Biochemist: The target is the cyanophycin synthase-like N-terminal domain-containing protein from Berryella wangjianweii.

Target sequence: MQAGDPRQSRFQVRRIRIRADRLECTVCVPCPELRRTTPKIAQEALAMRPSLAHHACINERGRTFRAVLDDTATPHLFEHFVVDCQVRRAHDAHRTFVGTTCWICEREGLALVELSFADDLQALDAVREAAGLMNELLGRCCS

Starting minibinder: MRLSLELDGRASEELRRFIRRVLRELDRLFEDYGIILSRSEVLRAIEEMAESVGVGRIEDVDVTYIFEGDRVTVIIRVKLRGRVYTLEFRFRRR

Predicted structure:
Amino acid sequence: MQAGDPRQSRFQVRRIRIRADRLECTVCVPCPELRRTTPKIAQEALAMRPSLAHHACINERGRTFRAVLDDTATPHLFEHFVVDCQVRRAHDAHRTFVGTTCWICEREGLALVELSFADDLQALDAVREAAGLMNELLGRCCS
Amino acid sequence: MRLSLELDGRASEELRRFIRRVLRELDRLFEDYGIILSRSEVLRAIEEMAESVGVGRIEDVDVTYIFEGDRVTVIIRVKLRGRVYTLEFRFRRR
């Protein structure tokens, strides 16, 4: 049995569907208190990945991810971690990745994160890394 | 059971043979190269088999990974002649 640390399961990737033009991740945030970011979570996320602040993101507060990072759905933060991880793997510096996030059922912490990709194996690796970053982040911020 | 297949009783014998062949070849590929294959590799393999058998063009493929503890389920949906065939493979992670 793997190291079943409950803090490692605070952010769960339950399903990854790879289609011709996008990747669909079903994710779960079991703990209700962890379903929205906070200024503390935002600070820690930026410490882990400073580039998140500059991600383009059309939202209710502006055109950058920084504008909502203090109070957004944690699956939305995961989306941007995946984008960051894909950008770092891309050979073409001009390659862009787009994504969307919505709750499937917020009461259950279940969300759908959709992402474009260039190379689907690299995209799968990016999701794995991003899930690790999310669990590290959420583990630090709620102990 | 690592493999699960449900065929419509109206599917032609030609299609049944093709889908069974796809199941066997994908099972071999997963066994030989691990459970993570790119969608592109899966599509290419299925297209090659479709051409050799002559069943028509593969219209679409998607690949779904479902993670449940130490088990991974891989679901491959193949669209052919307007119908979707669902192939299921189950693996253990170490």
């Amino acid at each position: 049995m793997q190291a079943g640390d409950p803090r490692q399961s605070r952010f769960q990737v339950r399903r990854i569907r790879i289609r011709a033009d996008r990747l669909e991740c079903t994710v779960c945030v079991p703990c209700p208190e962890l379903r929205r970011t906070t200024p503390k979570i935002a600070q820690e996320a930026l410490a882990m990945r400073p580039s998140l602040a500059h991600h383009a993101c059309i939202n209710e507060r502006g055109r950058t991810f920084r504008a909502v990072l203090d109070d957004t759905a944690t699956p939305h933060l995961f989306e941007h971690f995946v984008v960051d991880c894909q950008v770092r793997r891309a050979h073409d510096a001009h390659r862009t990745f787009v994504g969307t996030t919505c709750w499937i059922c917020e009461r259950e912490g279940l969300a759908l994160v959709e992402l474009s990709f260039a190379d689907d194996l690299q995209a799968l690796d990016a999701v794995r890394e991003a899930a690790g970053l999310m669990n590290e982040l959420l583990g630090r911020c709620c102990s | 059971m690592r493999l699960s297949l449900e065929l419509d009783g109206r599917a032609s014998e030609e299609l049944r043979r093709f889908i069974r062949r796809v199941l066997r070849e994908l099972d071999r590929l997963f066994e030989d190269y691990g459970i993570i294959l790119s969608r592109s590799e899966v599509l290419r393999a299925i297209e090659e088999m479709a051409e050799s058998v002559g069943v028509g063009r593969i219209e679409d493929v998607d690949v779904t990974y479902i993670f449940e503890g130490d088990r991974v389920t891989v679901i491959i949906r193949v669209k052919l002649r307007g119908r979707v065939y669902t192939l299921e493979f189950r693996f253990r992670r170490r």

The structures here are computed, so every effect on binding is a prediction rather than a measurement.

The first step changes the binder with S38L, D62N and F67T. What happens?

Structural biologist: The variant is predicted to bind much more weakly, and cannot be placed reliably on the target. In the starting binder, loop residue Ser38 rests against target Leu121. On binder strand 2, Asp62 forms a salt bridge with target Arg17, and Phe67 lies against target Ile16. Losing the charge or the ring could matter, but the changes are not separated. The start remains the parent sequence.

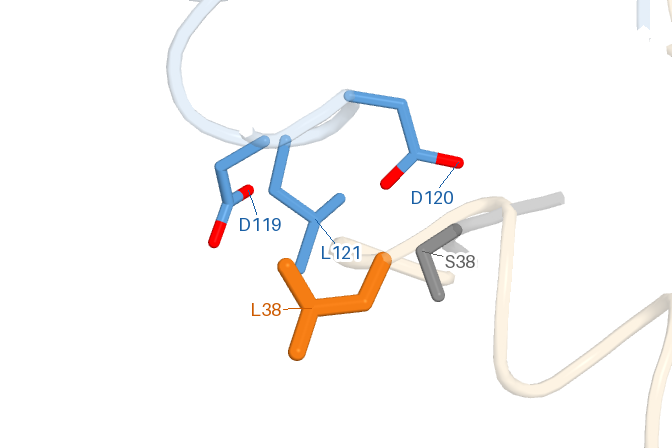
S38L is overlaid on the earlier pose near target Asp120 and Leu121, with the old side chain gray, the new one orange and target residues blue. Only one of the repeated predictions is pictured each time, with dashes for its possible hydrogen bonds; the text counts only contacts that most of the models share.

Biochemist: What about I36L, L37W and R39F?

Structural biologist: This combination is predicted to bind more weakly. On binder helix 2, Phe39 keeps the arginine's contacts with target Ile18, Arg19 and Ala20, and its backbone hydrogen bond to Asp120. The binder's loop residues Leu36 and Trp37 only graze the target. The contacts offer no clear cause.

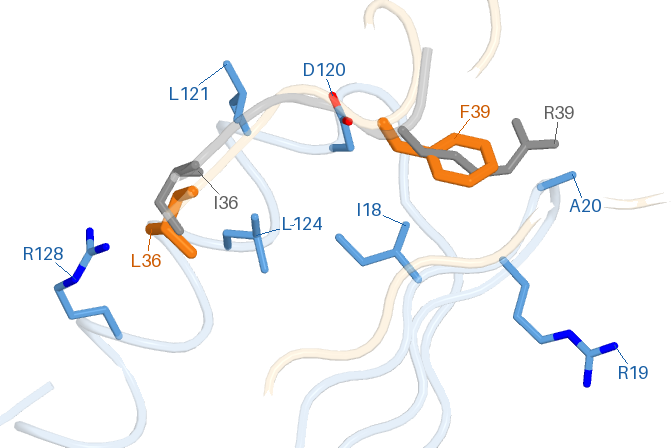
R39F and I36L are shown with target Ile18, Arg19, Ala20, Asp120 and Leu124.

Biochemist: And R39K, D60L and D62E together?

Structural biologist: That design is predicted to bind far more weakly, with no dependable placement. The changes preserve charge at binder positions 39 and 62 but remove it from Asp60, which brushes target Ala20. This step alone cannot assign the blame.

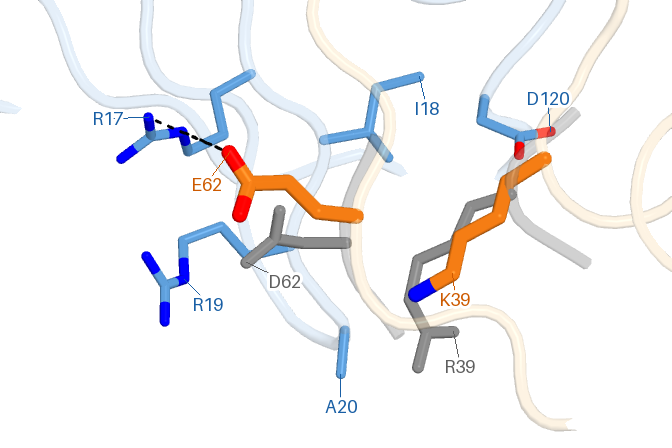
R39K and D62E appear with target Arg17, Arg19 and Asp120.

Biochemist: What does D62E do alone?

Structural biologist: With that change, the binder is predicted to bind more tightly. Its Asp62 touches target Arg19 but forms a salt bridge only with Arg17. Glu62 bridges both, probably because the extra methylene extends its reach. Binder Arg77 also no longer sits close to the like charge of target Arg17. D62E enters the parent sequence, which suggests the previous loss involves R39K or D60L.

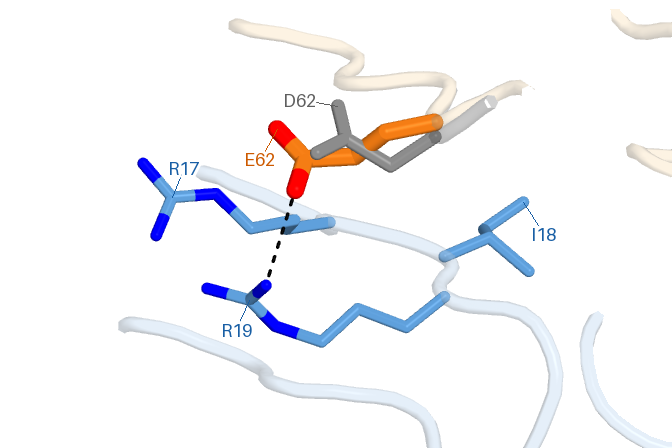
D62E is shown beside target Arg17, Ile18 and Arg19.

Biochemist: How does I36E fare?

Structural biologist: It is predicted to bind much more weakly. Binder Ile36 lightly touches target Leu124 and Arg128, whereas glutamate finds no lasting partner. The binder shifts, and its Ser40 loses a hydrogen bond to target Asp120. Isoleucine may help position the loop leading into helix 2.

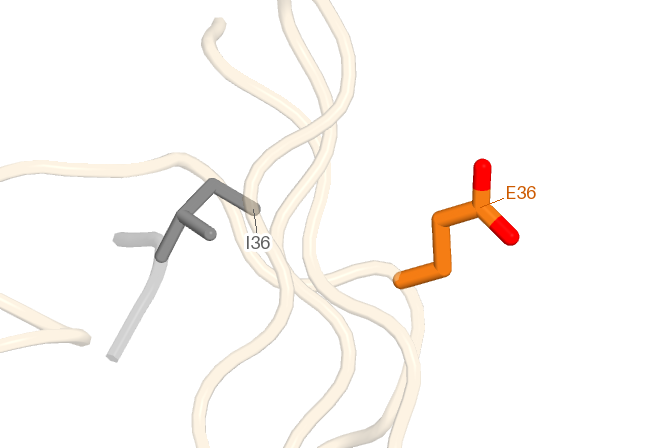
I36E is shown with the old binder overlaid on the new pose and no target residue close enough to draw.

Biochemist: Suppose the changes are I36F, S40P and Y65W.

Structural biologist: The result is predicted to bind far more weakly, and its position is uncertain. Binder Ser40 makes a backbone hydrogen bond to target Asp120, and proline has no amide hydrogen to donate. Tryptophan might also crowd the spot where binder Tyr65 meets target Ile16 and Ile18. Neither explanation is isolated here.

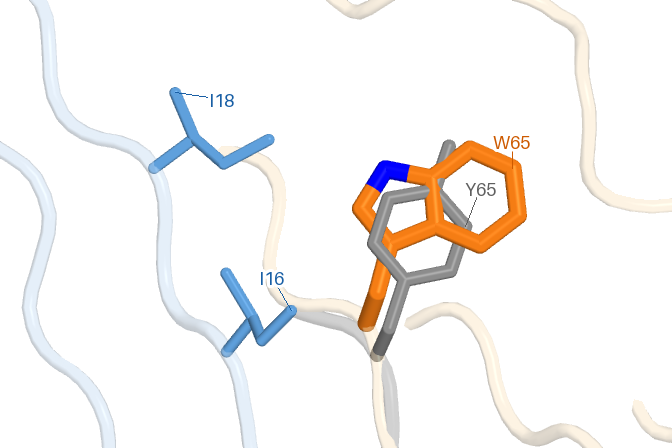
Y65W is overlaid on the earlier pose beside target Ile16 and Ile18.

Biochemist: What follows from E62D, V63A and T64D?

Structural biologist: This variant is predicted to bind much more weakly. The binder moves, and its Asp64 takes over the salt bridges to target Arg17 and Arg19. Binder position 63 loses its backbone hydrogen bond with target Ile18, and binder Ser40 loses a hydrogen bond to target Asp120. Pairing the arginines apparently does not suffice when the surrounding fit changes.

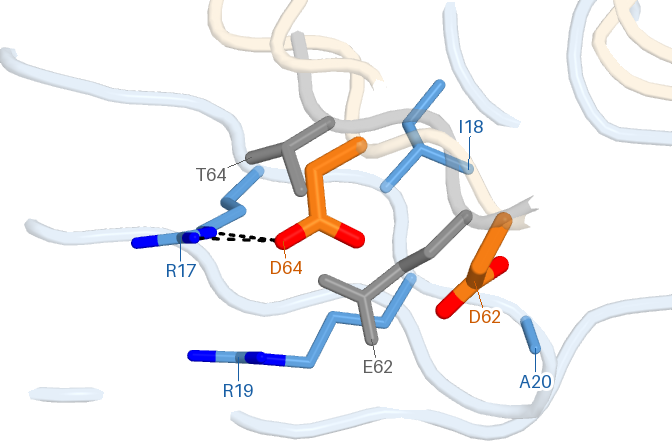
T64D and E62D appear near target Arg17 and Arg19, with the old binder overlaid on the new pose.

Biochemist: What about D60E?

Structural biologist: The binder is predicted to bind far more weakly. Its Asp60, on strand 2, skims target Ala20, while glutamate has no stable contact. Binder Glu62 also stops packing against target Arg19. These small differences do not readily explain so large a loss.

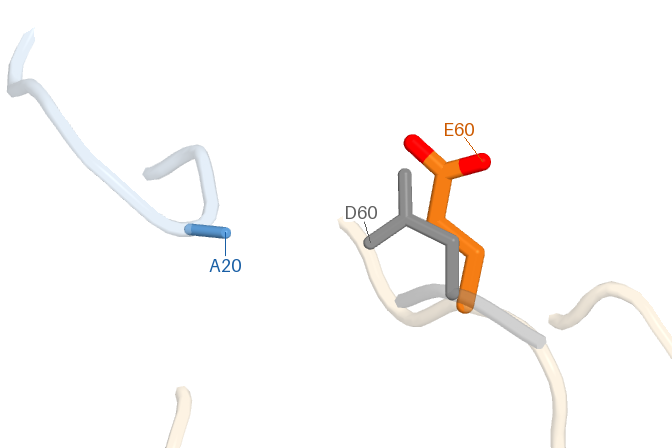
D60E is shown with target Ala20.

Biochemist: And M1E, at the binder's amino terminus?

Structural biologist: That version is predicted to bind more tightly. Neither methionine nor glutamate makes sustained contact with the target, so the interface does not explain the gain. M1E joins D62E in the parent sequence.

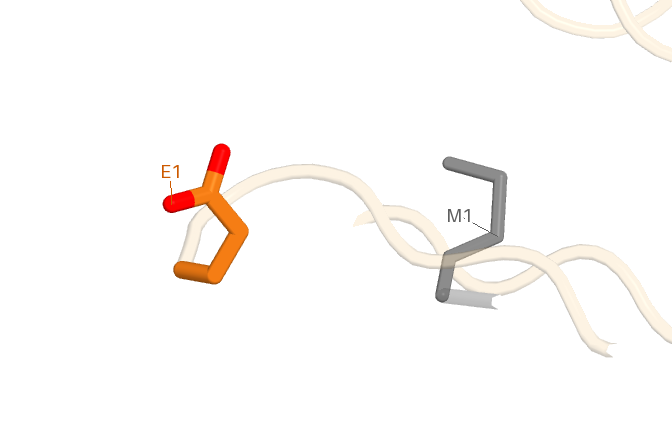
M1E is shown in an overlay, with no target residue close enough to draw.

Biochemist: How does I36E behave in this background?

Structural biologist: Again, it is predicted to bind much more weakly. Binder position 36 trades a light touch on target Leu124 for one on Leu121. As before, the binder shifts, and target Asp120 loses packing from binder Ser38 and a hydrogen bond from binder Ser40. The repetition supports a positioning role for the isoleucine.

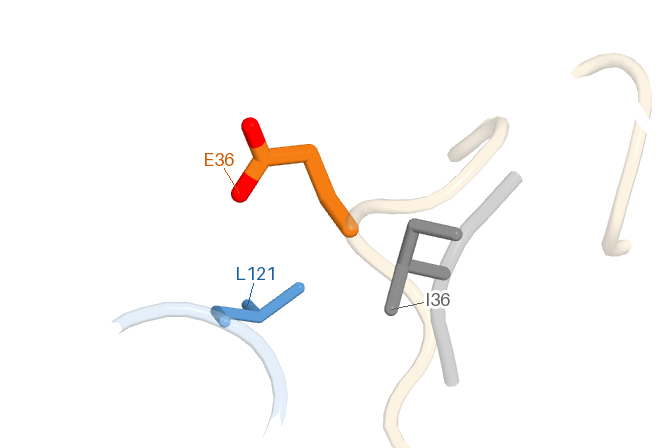
I36E appears near target Leu121, with the old binder overlaid on the new pose.

Biochemist: What does R77E do on binder strand 3?

Structural biologist: The variant is predicted to bind far more weakly. Binder Arg77 has no persistent target contact, and Glu77 gains a salt bridge to target Arg17. However, binder Glu62 no longer packs against that arginine. The new acid may draw it away from a better arrangement.

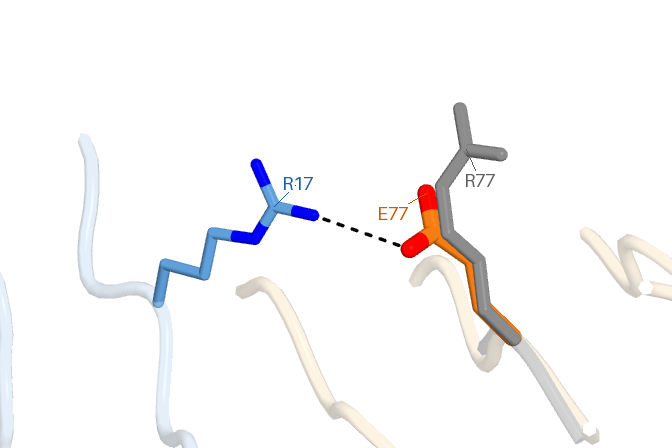
R77E is shown with target Arg17.

Biochemist: What happens with F67G?

Structural biologist: It is predicted to bind much more weakly. Binder Gly67 keeps the backbone hydrogen bond with target Arg14, but the ring's packing against Arg14 and Ile16 disappears. Binder Glu62 also loses its salt bridge to target Arg17. Phenylalanine probably both buries nonpolar surface and steadies the strand.

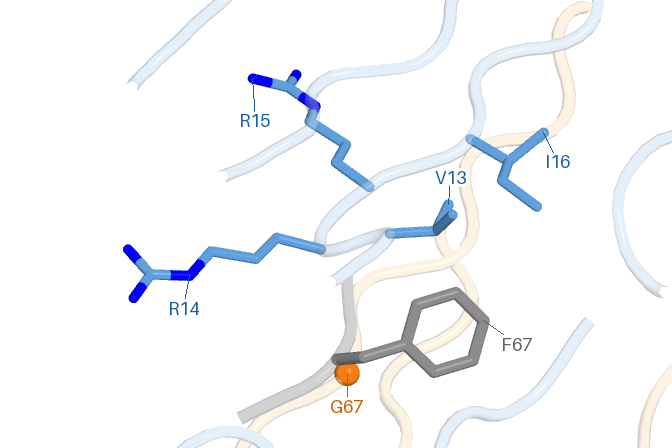
F67G is shown along target Val13 through Ile16.

Biochemist: And Y33Q, in binder helix 1?

Structural biologist: This one is predicted to bind far more weakly. Neither residue consistently reaches the target, so the contacts give no explanation. The tyrosine might support the binder's own fold.

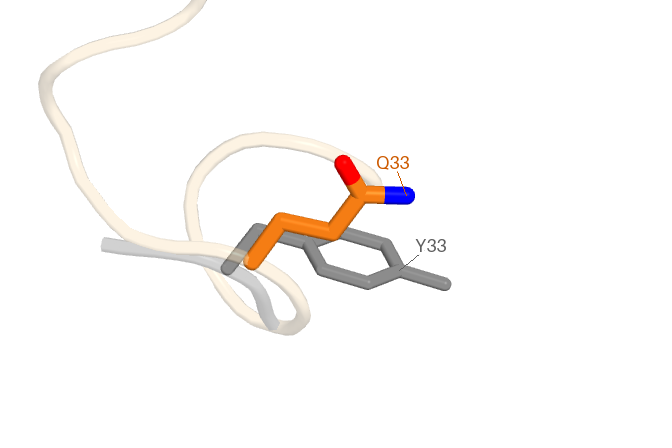
Y33Q is shown with no target residue close enough to draw.

Biochemist: How about L37S, S38G and E88I?

Structural biologist: Together they give a design predicted to bind more tightly. Binder position 37 moves its faint contact from target Leu124 to Leu121. Where binder Ser38 presses against target Asp120 and Leu121, Gly38 lightly touches those and Ile18 and Leu124. Binder position 88, on strand 4, stays out of contact, while binder Tyr65 gains packing against target Leu124. Smaller loop residues may let the binder settle against this nonpolar patch, though no single change can take the credit. All three enter the parent sequence.

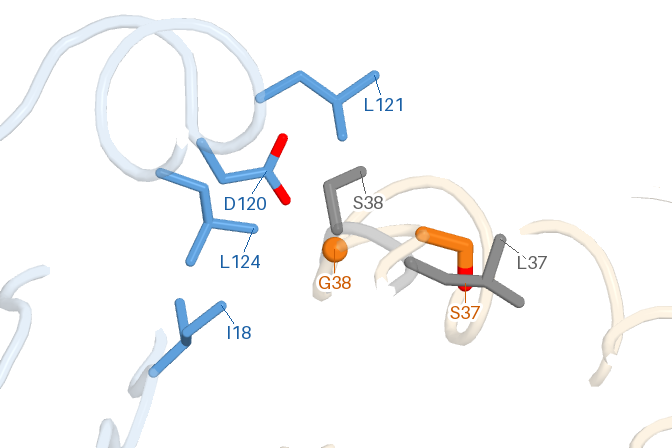
S38G and L37S appear with target Ile18, Asp120, Leu121 and Leu124.

Biochemist: What comes of S40Q, F67D and R93F?

Structural biologist: The variant is predicted to bind much more weakly, and no trustworthy arrangement emerges. Binder Ser40 normally hydrogen-bonds to target Asp120, while binder Arg93 has no regular target partner. Aspartate seems a poor substitute for the ring against target Ile16, consistent with F67G, but the other changes may contribute.

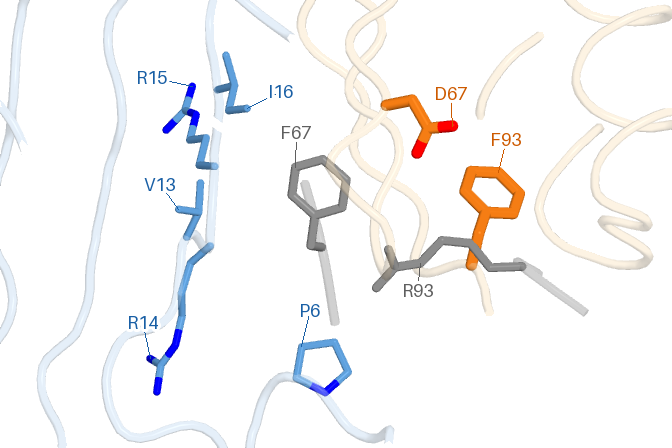
F67D and R93F are overlaid on the earlier pose with target Pro6, Arg14 and Ile16.

Biochemist: And E62K, V63L and I66V?

Structural biologist: That set is predicted to bind far more weakly. Binder Lys62 loses both salt bridges, plausibly repelled by target Arg17 and Arg19. The binder shifts, and its Leu63 lacks the backbone bond to target Ile18, although its Val66 still meets target Arg15. Charge reversal is a likely contributor, but is not tested alone.

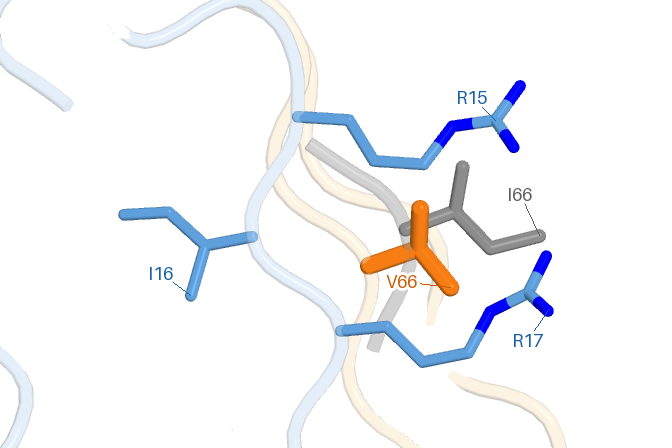
I66V appears near target Arg15 and Arg17, with the old binder overlaid on the new pose.

Biochemist: What is the effect of I35P?

Structural biologist: The binder is predicted to bind more weakly. This loop position has no stable target contact before or after, leaving the cause unclear. Proline may restrict the loop's shape.

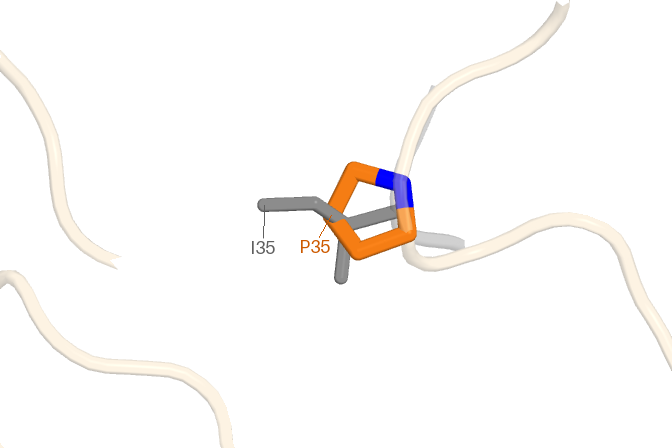
I35P is shown with no target residue close enough to draw.

Biochemist: What does R77E do in the current parent sequence?

Structural biologist: Once more, the variant is predicted to bind much more weakly. Binder Glu77 gains the salt bridge to target Arg17, and binder Glu62 again loses its packing there, which fits competition between the acids. New contact between binder Ile36 and target Leu124 does not compensate.

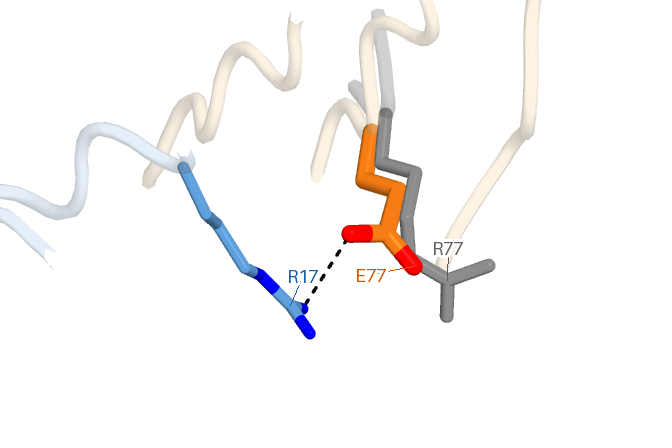
R77E appears beside target Arg17.

Biochemist: How do G38Q, Y65H and I66V fare?

Structural biologist: The combination is predicted to bind far more weakly. Binder Gln38 packs against target Asp120 and Leu121, and binder Thr64 gains a hydrogen bond to target Arg17. But binder His65, while keeping its backbone bond, loses target Leu124, and binder Val66 only grazes target Arg14 and Arg15. Reduced packing along the strand may outweigh the gains, though the changes cannot be disentangled.

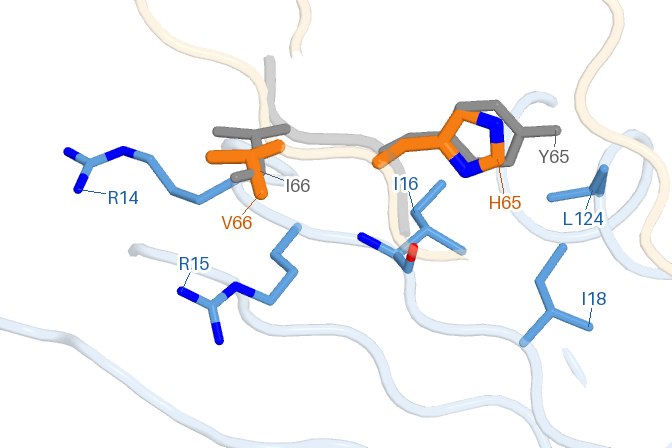
Y65H and I66V are shown with target Arg15, Ile16 and Leu124.

Biochemist: Which design is best overall?

Structural biologist: The one carrying M1E, L37S, S38G, D62E and E88I. It is predicted to bind much more tightly than the start, with a confidently modeled interface.

Final sequence: ERLSLELDGRASEELRRFIRRVLRELDRLFEDYGIISGRSEVLRAIEEMAESVGVGRIEDVEVTYIFEGDRVTVIIRVKLRGRVYTLIFRFRRR

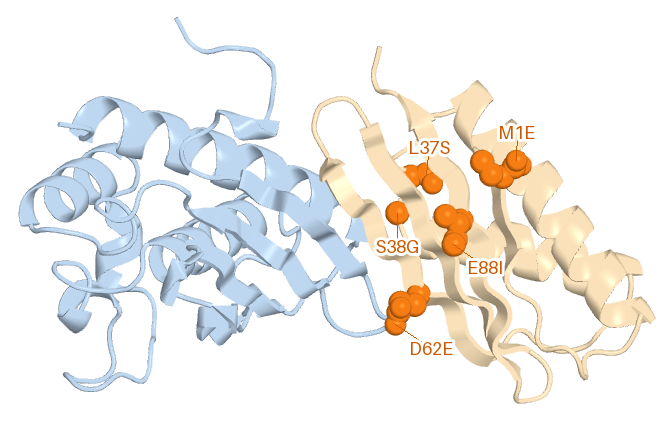
The final complex shows the target in pale blue and the binder in pale orange, with side chains that differ from the start as orange spheres.

Biochemist: What does this target want from a binder?

Structural biologist: The predictions favor a strand that pairs with the target's, with binder Val63, Tyr65 and Phe67 making backbone hydrogen bonds to target Ile18, Ile16 and Arg14, respectively. They favor glutamate at binder position 62 to reach target Arg17 and Arg19, and a large nonpolar ring at binder position 67 to cover target Ile16. Binder Thr64, Tyr65 and Ile66 add packing, while binder Arg39 and Ser40 hold target Asp120. Support for those residues, and for small ones at binder positions 37 and 38, comes from contacts and grouped changes.

The predictions argue against glutamate at binder positions 36, 60 or 77, even where it adds a salt bridge, and against removing the ring at 67. Away from the interface, they favor Glu1 on the binder and keeping its Tyr33 and Ile35.